How does a small protein grip a surface of strands and loops where acidic side chains, which are costly to strip of water, lie alongside a few oily ones? That is the problem posed by this site on a sporulation protein from Bacillaceae, possibly a single domain of it.

The target sequence is: MFKKVISSIGFGNITIDTKLNDDTFRPGDTASGVVEINGGIYEKKINGIILTLLTKYEADKEDSDFSYHEKVVSEHEMTSDLVIPPKKQISLPFMLQIPADQPLSDEQTETVLRTKLLVSQAIDPVDEDTIIIQ

The starting binder, a 93-residue minibinder, is: NREALLLRIRIRNVMRQFRKFQKNYQKILRAIQKAADDDDDDDDEIDALREIAQQTFQLYMEKFQRMYNRVKARAGGDDEVDDALDALLALLQ

Structure prediction before any mutation:
Amino acid sequence: MFKKVISSIGFGNITIDTKLNDDTFRPGDTASGVVEINGGIYEKKINGIILTLLTKYEADKEDSDFSYHEKVVSEHEMTSDLVIPPKKQISLPFMLQIPADQPLSDEQTETVLRTKLLVSQAIDPVDEDTIIIQ
Amino acid sequence: NREALLLRIRIRNVMRQFRKFQKNYQKILRAIQKAADDDDDDDDEIDALREIAQQTFQLYMEKFQRMYNRVKARAGGDDEVDDALDALLALLQ
Repeated sequence: MFKKVISSIGFGNITIDTKLNDDTFRPGDTASGVVEINGGIYEKKINGIILTLLTKYEADKEDSDFSYHEKVVSEHEMTSDLVIPPKKQISLPFMLQIPADQPLSDEQTETVLRTKLLVSQAIDPVDEDTIIIQ
Repeated sequence: NREALLLRIRIRNVMRQFRKFQKNYQKILRAIQKAADDDDDDDDEIDALREIAQQTFQLYMEKFQRMYNRVKARAGGDDEVDDALDALLALLQ
């Protein structure tokens, strides 16, 4: 019962919080920050950490329905040999290149950094942060 | 004014993330209550789940407060940004 409740909602395990040093950039800039990983109740092995830069935009449709589209701009795997002790926080620095042709942010276009931890036999934790391209 | 537009985009994103968190947190609370209503469940296990839920809520509220503070530090001089920021603060209450 207890493990089934935790498993069904992906709760009580590792969390992530990606902290950018700045959240506003020009195309071609380098973003930097830290990925903070917070241990849960149990020790967990991390099989990988994936940083994905995405462009999300609203596609114009004539009727009342709209849809968001995601375009993967880049994907980077950080080194993945980590064991996260219970109740411990680990901080991993990163750098990420923003393409010189990255679209500017506007009301229909959003740039997002997605951080995903690859964990065995659990729902992979995900964090997303909007960045501004201007 | 482009700076105001960019701040409104940031506020919209924070609100979207908070609403997603609220939905997930309510699912967690309902699952815990359902487990607590079962006669044979261990009270110590239910207490552990509630403690984890409270810790998770606190971690996410700290994250949302940080996001709010970052926008607030750049805000001022635009009524639409100030109104959106007030709406975000009210949402986080």

The structures and the effects of every sequence change are computed, not measured. Each step makes two substitutions in the binder and is compared with the current lead, the best design so far. The starting design has no reliably predicted position on the target.

Step 1. With alanine 31 to isoleucine and alanine 35 to valine, is the binder predicted to hold the target as well as before?

Result: Yes, about as well. Both substitutions add hydrophobic bulk to the first helix, but there is still no settled pose from which to read contacts. Neither is kept.

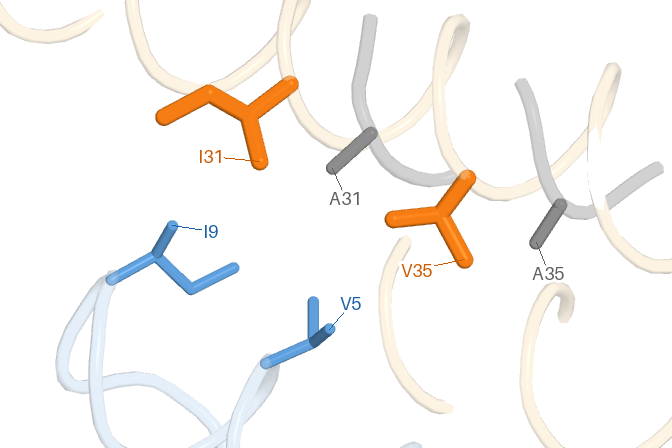
Alanine 31 to isoleucine and alanine 35 to valine near target Val5 and Ile9, with old side chains gray, new ones orange and target residues blue. Here and below, any dashes link polar atoms that lie close in one sampled model; the text counts only contacts that most of the models share.

Step 2. Do arginine 2 to glycine and leucine 49 to isoleucine improve predicted binding, or are they a liability?

Result: Neither; the pair is neutral. Removing a charge from the first helix and reshaping a hydrophobic side chain in the second leaves the placement uncertain. The starting design remains the current lead.

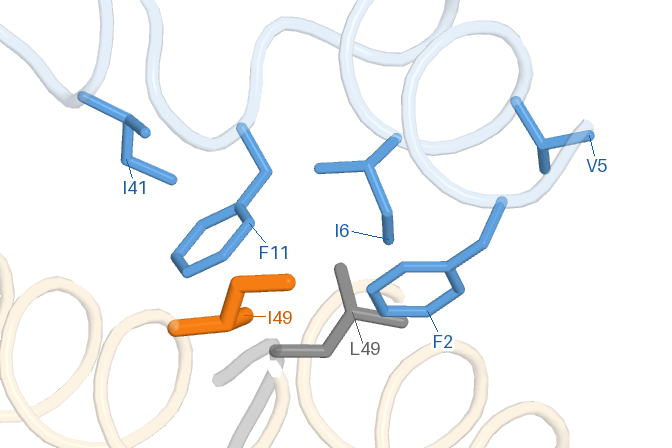
Leucine 49 to isoleucine near target Phe2, Phe11 and Ile41.

Step 3. If only gains in predicted binding count, does glutamine 17 to lysine with leucine 49 to alanine qualify?

Result: It qualifies; predicted binding goes up. A defined pose appears, with binder Lys17 hydrogen-bonding to the backbone of target Glu128 and binder Ala49 resting against target Phe2. Lysine plausibly suits that acidic strand, and alanine may allow a closer approach than leucine or isoleucine, though their shares cannot be separated. Both are kept.

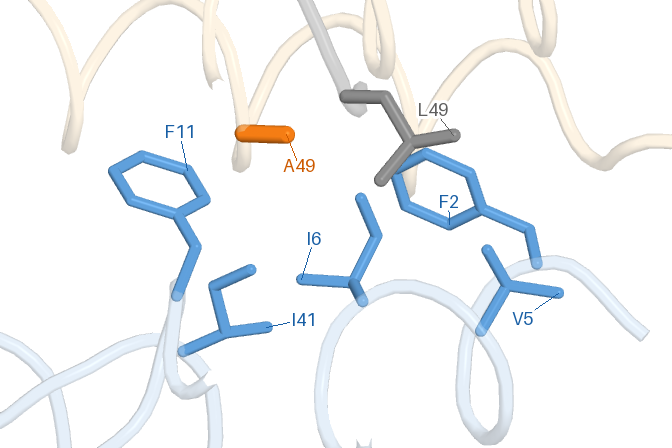
Leucine 49 to alanine near target Phe2, Phe11 and Ile41.

Step 4. If we introduce isoleucine 52 to asparagine and arginine 74 to lysine, should we expect the binder to improve?

Result: Yes, improvement is expected. In the second helix, Ile52 lies against target Phe11, Gly40 and Ile41. Asn52 keeps only Ile41, while binder Ala49 shifts from Phe2 to Phe11. Lys74 exchanges arginine's salt bridge to target Asp22 for one to Asp23 and adds a hydrogen bond to Thr24. The helix may sit better at either spot, and both substitutions carry forward.

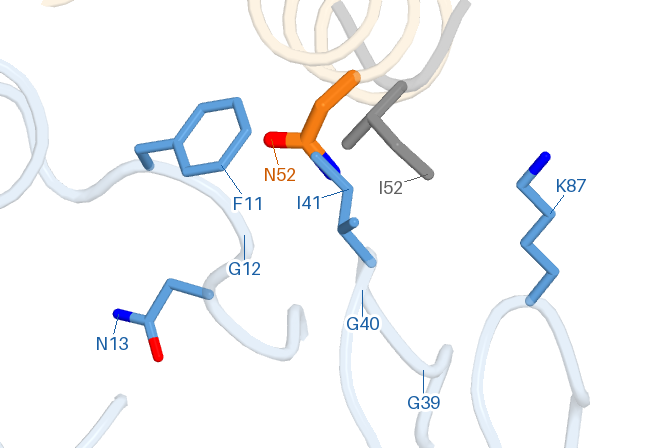
Isoleucine 52 to asparagine near target Phe11, Gly40 and Ile41.

Step 5. Do alanine 35 to serine and lysine 63 to valine push predicted affinity up or down?

Result: Down, steeply. The defined pose is lost. In the current lead, Ala35 touches target Phe2, while Lys63 forms salt bridges with target Asp17, Asp127 and Asp129 and a hydrogen bond to the Thr18 backbone. Valine can make none of these bonds and is the likelier culprit, although serine's polarity may contribute. Both are dropped.

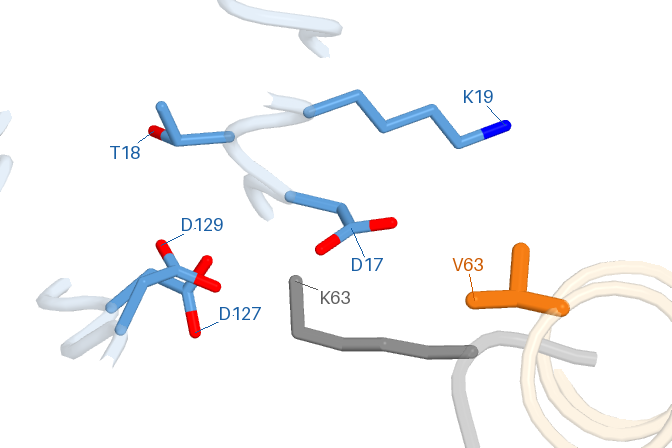
Lysine 63 to valine near target Asp17, Asp127 and Asp129.

Step 6. For predicted binding, is glutamine 55 to glutamate with arginine 70 to tyrosine an upgrade or a downgrade?

Result: A large downgrade. Binder Arg70 hydrogen-bonds to the backbone of target Leu20 and Asn21 and pairs with Asp23; tyrosine only grazes Asp23. Position 55 trades faint contact with target Asn38 and Gly39 for faint contact with Lys87. Losing arginine's reach and hydrogen-bond donors probably matters most. The current lead stands.

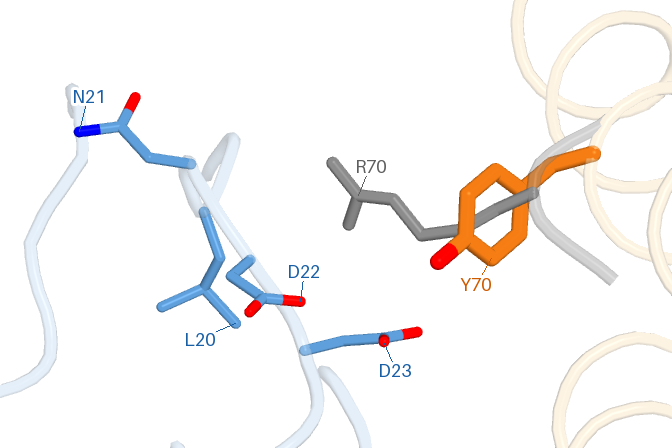
Arginine 70 to tyrosine near target Leu20, Asn21 and Asp23.

Step 7. With arginine 10 to isoleucine and glutamine 55 to glutamate, does the modelled binder hold on as well as before?

Result: No, it holds less well. Ile10, in the first helix, keeps arginine's packing on target Ile132 but loses its bonds to Asp23 and Thr24, and binder Arg70 also lets go of Asp23. Glu55 again only brushes target Lys87. Its negative charge may be unwelcome on this acidic surface, so the decline cannot be pinned on position 10. Neither is kept.

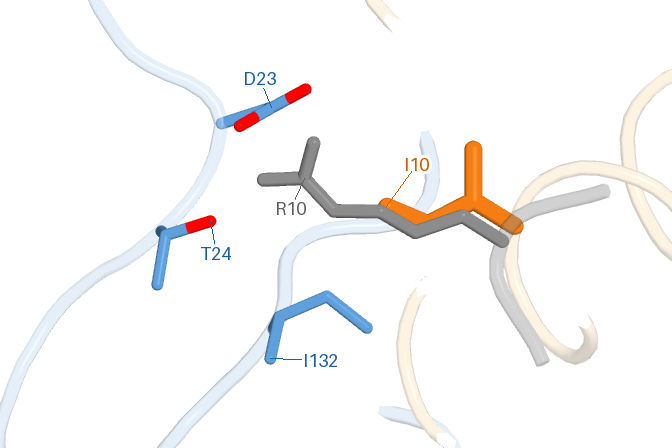
Arginine 10 to isoleucine near target Asp23, Thr24 and Ile132.

Step 8. Are asparagine 13 to tyrosine and lysine 63 to asparagine a help or a liability for computed binding?

Result: A liability. Asn13 only skims target Glu110 and Thr130, whereas tyrosine packs on Asp129 and Thr130 and hydrogen-bonds to Asp129. Asn63, however, replaces lysine's network with a hydrogen bond to target Asp17. Together with the valine result, this suggests that the aspartate cluster needs a positive charge. Both are discarded.

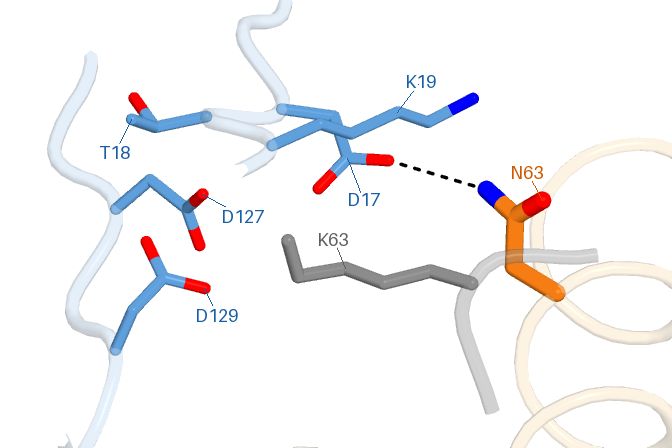
Lysine 63 to asparagine near target Asp17, Asp127 and Asp129.

Step 9. Does asparagine 13 to threonine with arginine 16 to lysine qualify as a predicted gain?

Result: It does not; predicted binding is flat. Threonine touches target Glu110 and Thr130 as lightly as asparagine does. Lys16 loses arginine's salt bridge to Glu110, while binder Arg2 gains a hydrogen bond to the target's Ile133 backbone. That salt bridge seems dispensable in this setting. The current lead is unchanged.

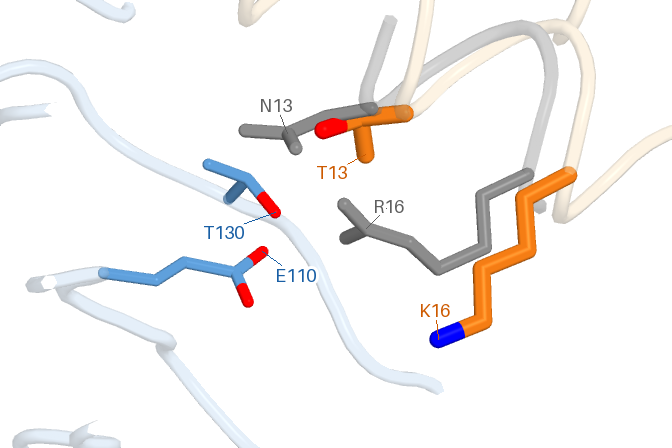
Asparagine 13 to threonine and arginine 16 to lysine near target Glu110 and Thr130.

Step 10. Should we expect improvement from aspartate 41 to serine and leucine 59 to isoleucine?

Result: Yes, improvement is expected. Asp41, in the loop between the helices, grazes target Phe2, and serine has no lasting contact. Ile59 packs on target Asn38 as leucine does, and binder Thr56 now meets target Thr15. Shedding a negative charge or reseating the second helix could help, but these modest changes leave the cause unclear. Both are kept.

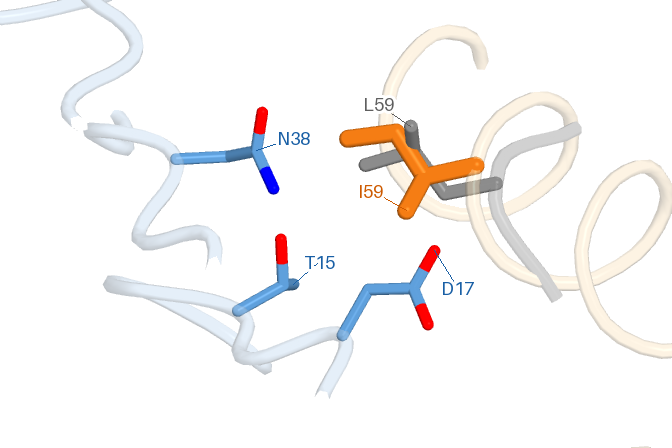
Leucine 59 to isoleucine near target Thr15 and Asn38.

Step 11. Which way do leucine 5 to methionine and serine 41 to phenylalanine move predicted affinity?

Result: Up. Flexible Met5 extends leucine's contact with target Glu107 to Asp106. Phe41 gives the binder's loop a hydrophobic contact with target Ile6, where serine has none. Binder Glu45 and Thr56 also gain hydrogen bonds to target Tyr42 and Thr15, though some packing on Phe2 and Phe11 goes. Either new side chain may help by burying more surface, and both join the current lead.

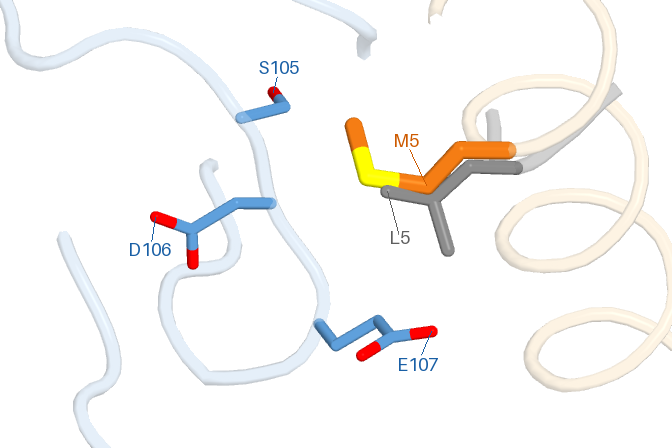
Leucine 5 to methionine near target Asp106 and Glu107.

Step 12. Is phenylalanine 41 to tyrosine with arginine 70 to leucine a modelled upgrade or downgrade?

Result: A large downgrade. Tyr41 keeps target Ile6 and adds packing and a backbone hydrogen bond at Phe2. Leu70 loses the bonds to target Leu20 and Asp23, and binder Ile59 and Tyr60 slip off target Thr15. Since tyrosine gains contacts, the missing arginine is the more probable cause. Neither is kept.

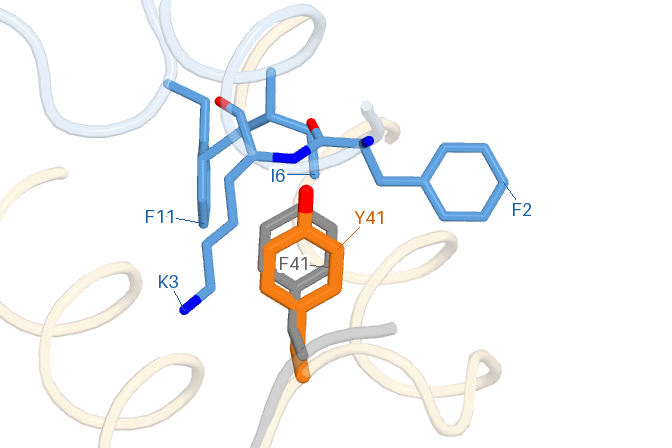
Phenylalanine 41 to tyrosine near target Phe2 and Ile6.

Step 13. After leucine 6 to serine and asparagine 52 to serine, is the predicted hold as good as before?

Result: No, it is far weaker. Binder Leu6 nestles among target Ser105, Ile132 and Gln134, while serine scarcely reaches Ile132. Ser52 keeps target Ile41 but loses asparagine's contact with Gly12. Both side chains shrink, and giving up leucine's hydrophobic packing looks the greater cost. The current lead stays.

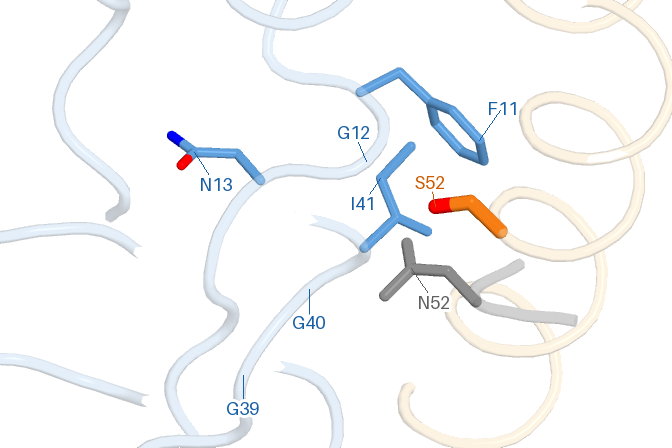
Asparagine 52 to serine near target Gly12 and Ile41.

Step 14. Do arginine 16 to lysine and lysine 34 to glutamate improve predicted binding, or are they a liability?

Result: They are a liability. Lys16 again loses the salt bridge to target Glu110 and merely brushes Glu58. Position 34 has no stable target contact with either residue. Since Lys16 is part of a neutral pair in step 9, reversing the charge at 34 may be responsible, but the contacts do not settle it. Both are dropped.

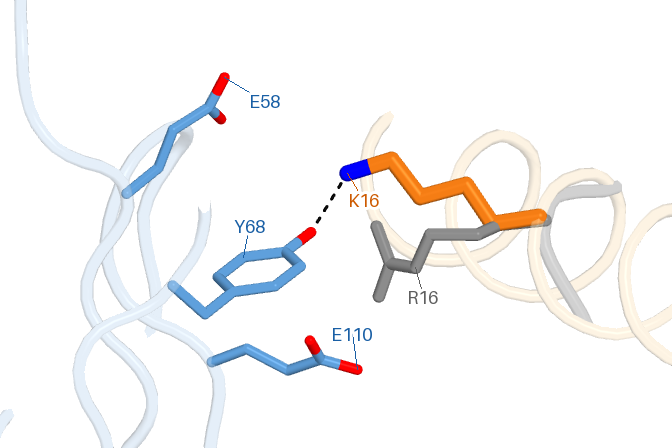
Arginine 16 to lysine near target Glu58 and Glu110.

Step 15. Does aspartate 40 to phenylalanine with isoleucine 46 to phenylalanine qualify as a computed gain?

Result: It does not; predicted binding goes down. Asp40 in the loop lightly touches target Met1 and Lys3, and Ile46 in the second helix lightly touches Phe11. Neither new ring finds a steady partner, and binder Glu45 and Ala48 lose target Tyr42 and Ile41. The added bulk may disturb the binder near its loop. Neither carries forward.

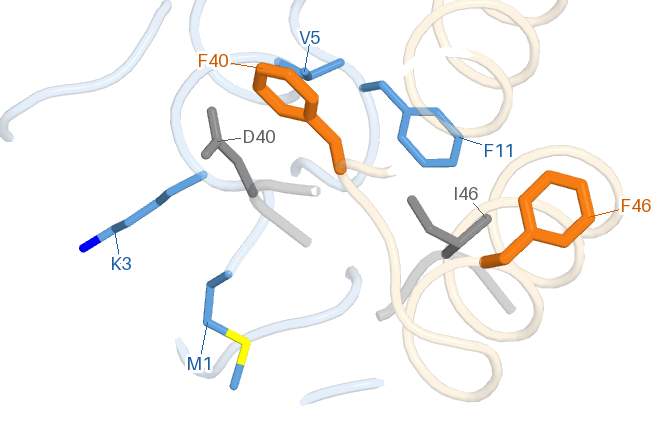
Aspartate 40 and isoleucine 46, each to phenylalanine, near target Met1, Lys3 and Phe11.

Step 16. If we introduce alanine 35 to leucine and arginine 70 to glutamate, should we expect improvement?

Result: No, expect a steep decline. Leu35 packs on target Val5 and Ile6, where alanine only grazes Phe11. Glu70 gives up arginine's bonds to target Leu20 and Asp23 and puts a negative charge beside that aspartate. Repulsion probably compounds the loss of arginine already seen with tyrosine and leucine. The current lead is retained.

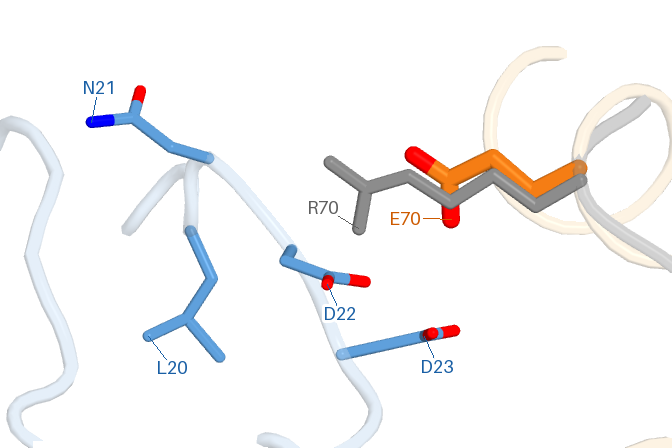
Arginine 70 to glutamate near target Leu20 and Asp23.

Step 17. Do phenylalanine 41 to asparagine and isoleucine 59 to arginine send predicted affinity up or down?

Result: Down. Asn41 leaves target Ile6 and just touches Phe2. Arg59 keeps target Asn38 and hydrogen-bonds to Thr15 instead of packing on it, while binder Thr56 and Tyr60 lose Thr15. Arginine may displace its neighbors, or the loop may miss its aromatic ring. Both are discarded.

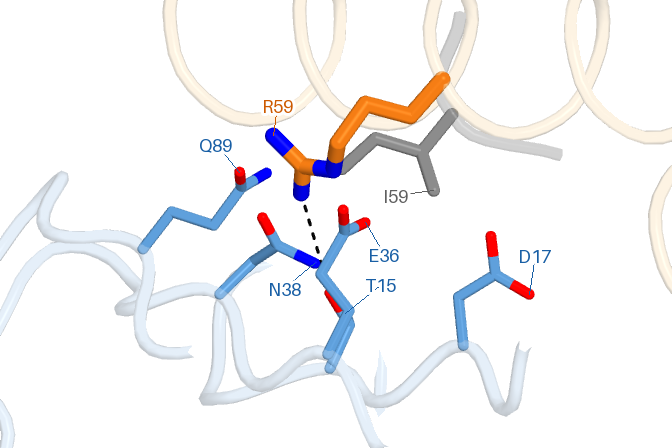
Isoleucine 59 to arginine near target Thr15 and Asn38.

Step 18. For predicted binding, is arginine 10 to leucine with glutamine 26 to alanine an upgrade or a downgrade?

Result: An upgrade. Leu10 keeps target Ile132 while giving up Asp23 and Thr24, and binder Arg70 loses its salt bridge to Asp23. Binder Asn13 gains hydrogen bonds to target Glu110 and Thr130, and Ile28 packs on target Phe11. Position 26 stays clear of the target, though alanine may stabilize the helix. Isoleucine at 10 loses the same bonds in step 7, so leucine's better helix propensity or the absence of Glu55 may explain the contrast. Both are kept.

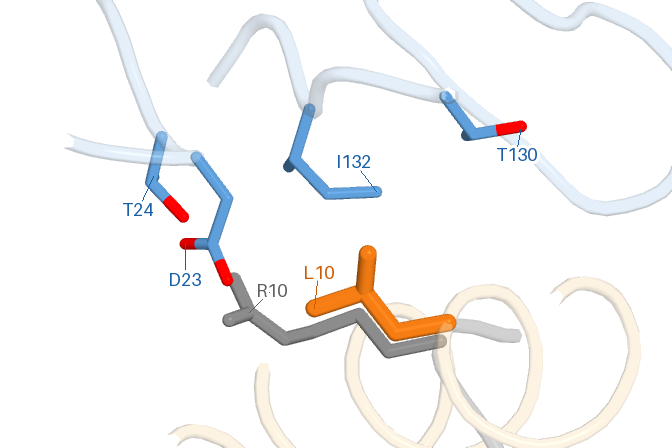
Arginine 10 to leucine near target Asp23, Thr24 and Ile132.

This design is the best overall, predicted to bind far better than the start and with a confidently modelled interface. It carries the new residues Met5, Leu10, Lys17, Ala26, Phe41, Ala49, Asn52, Ile59 and Lys74.

Its sequence is: NREAMLLRILIRNVMRKFRKFQKNYAKILRAIQKAADDDDFDDDEIDAARENAQQTFQIYMEKFQRMYNRVKAKAGGDDEVDDALDALLALLQ

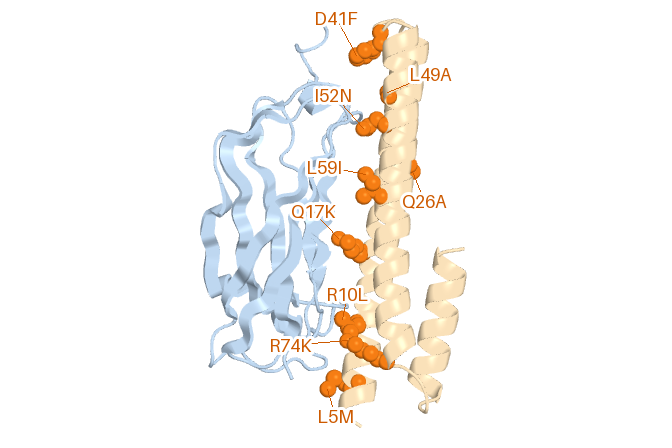
The final complex, with the target pale blue, the binder pale orange and side chains that differ from the start as orange spheres.

What, then, does this target want? The predictions favor long, positive side chains facing its acids and exposed backbone. The strongest cases are binder Lys63, among target Asp17, Asp127 and Asp129, and binder Arg70, whose backbone hydrogen bonds at target Leu20 and Asn21 persist even when its salt bridge goes. Binder Lys17 and Lys74 add pairings with target Asp127 and Asp23, while Arg8, Arg12 and Arg16 meet target glutamates.

They also favor well-placed nonpolar packing: binder Met5 on the target loop at Asp106 and Glu107, Leu6 and Leu10 on target Ile132, and Ile59 on target Thr15 and Asn38. Target Phe11 is surrounded by binder Ile28, Ile32, Ala35, Phe41 and a small Ala49, with Asn52 nearby against target Gly12 and Ile41.

The predictions argue against removing the positive side chain at binder position 63 or 70, shrinking 6 and 52 to serine, or placing aromatic rings at 40 and 46. They also discourage new glutamates at 34, 55 and 70. Because every substitution comes with a partner, advice on any single position remains an inference, firmest at 63 and 70, where different replacements point the same way.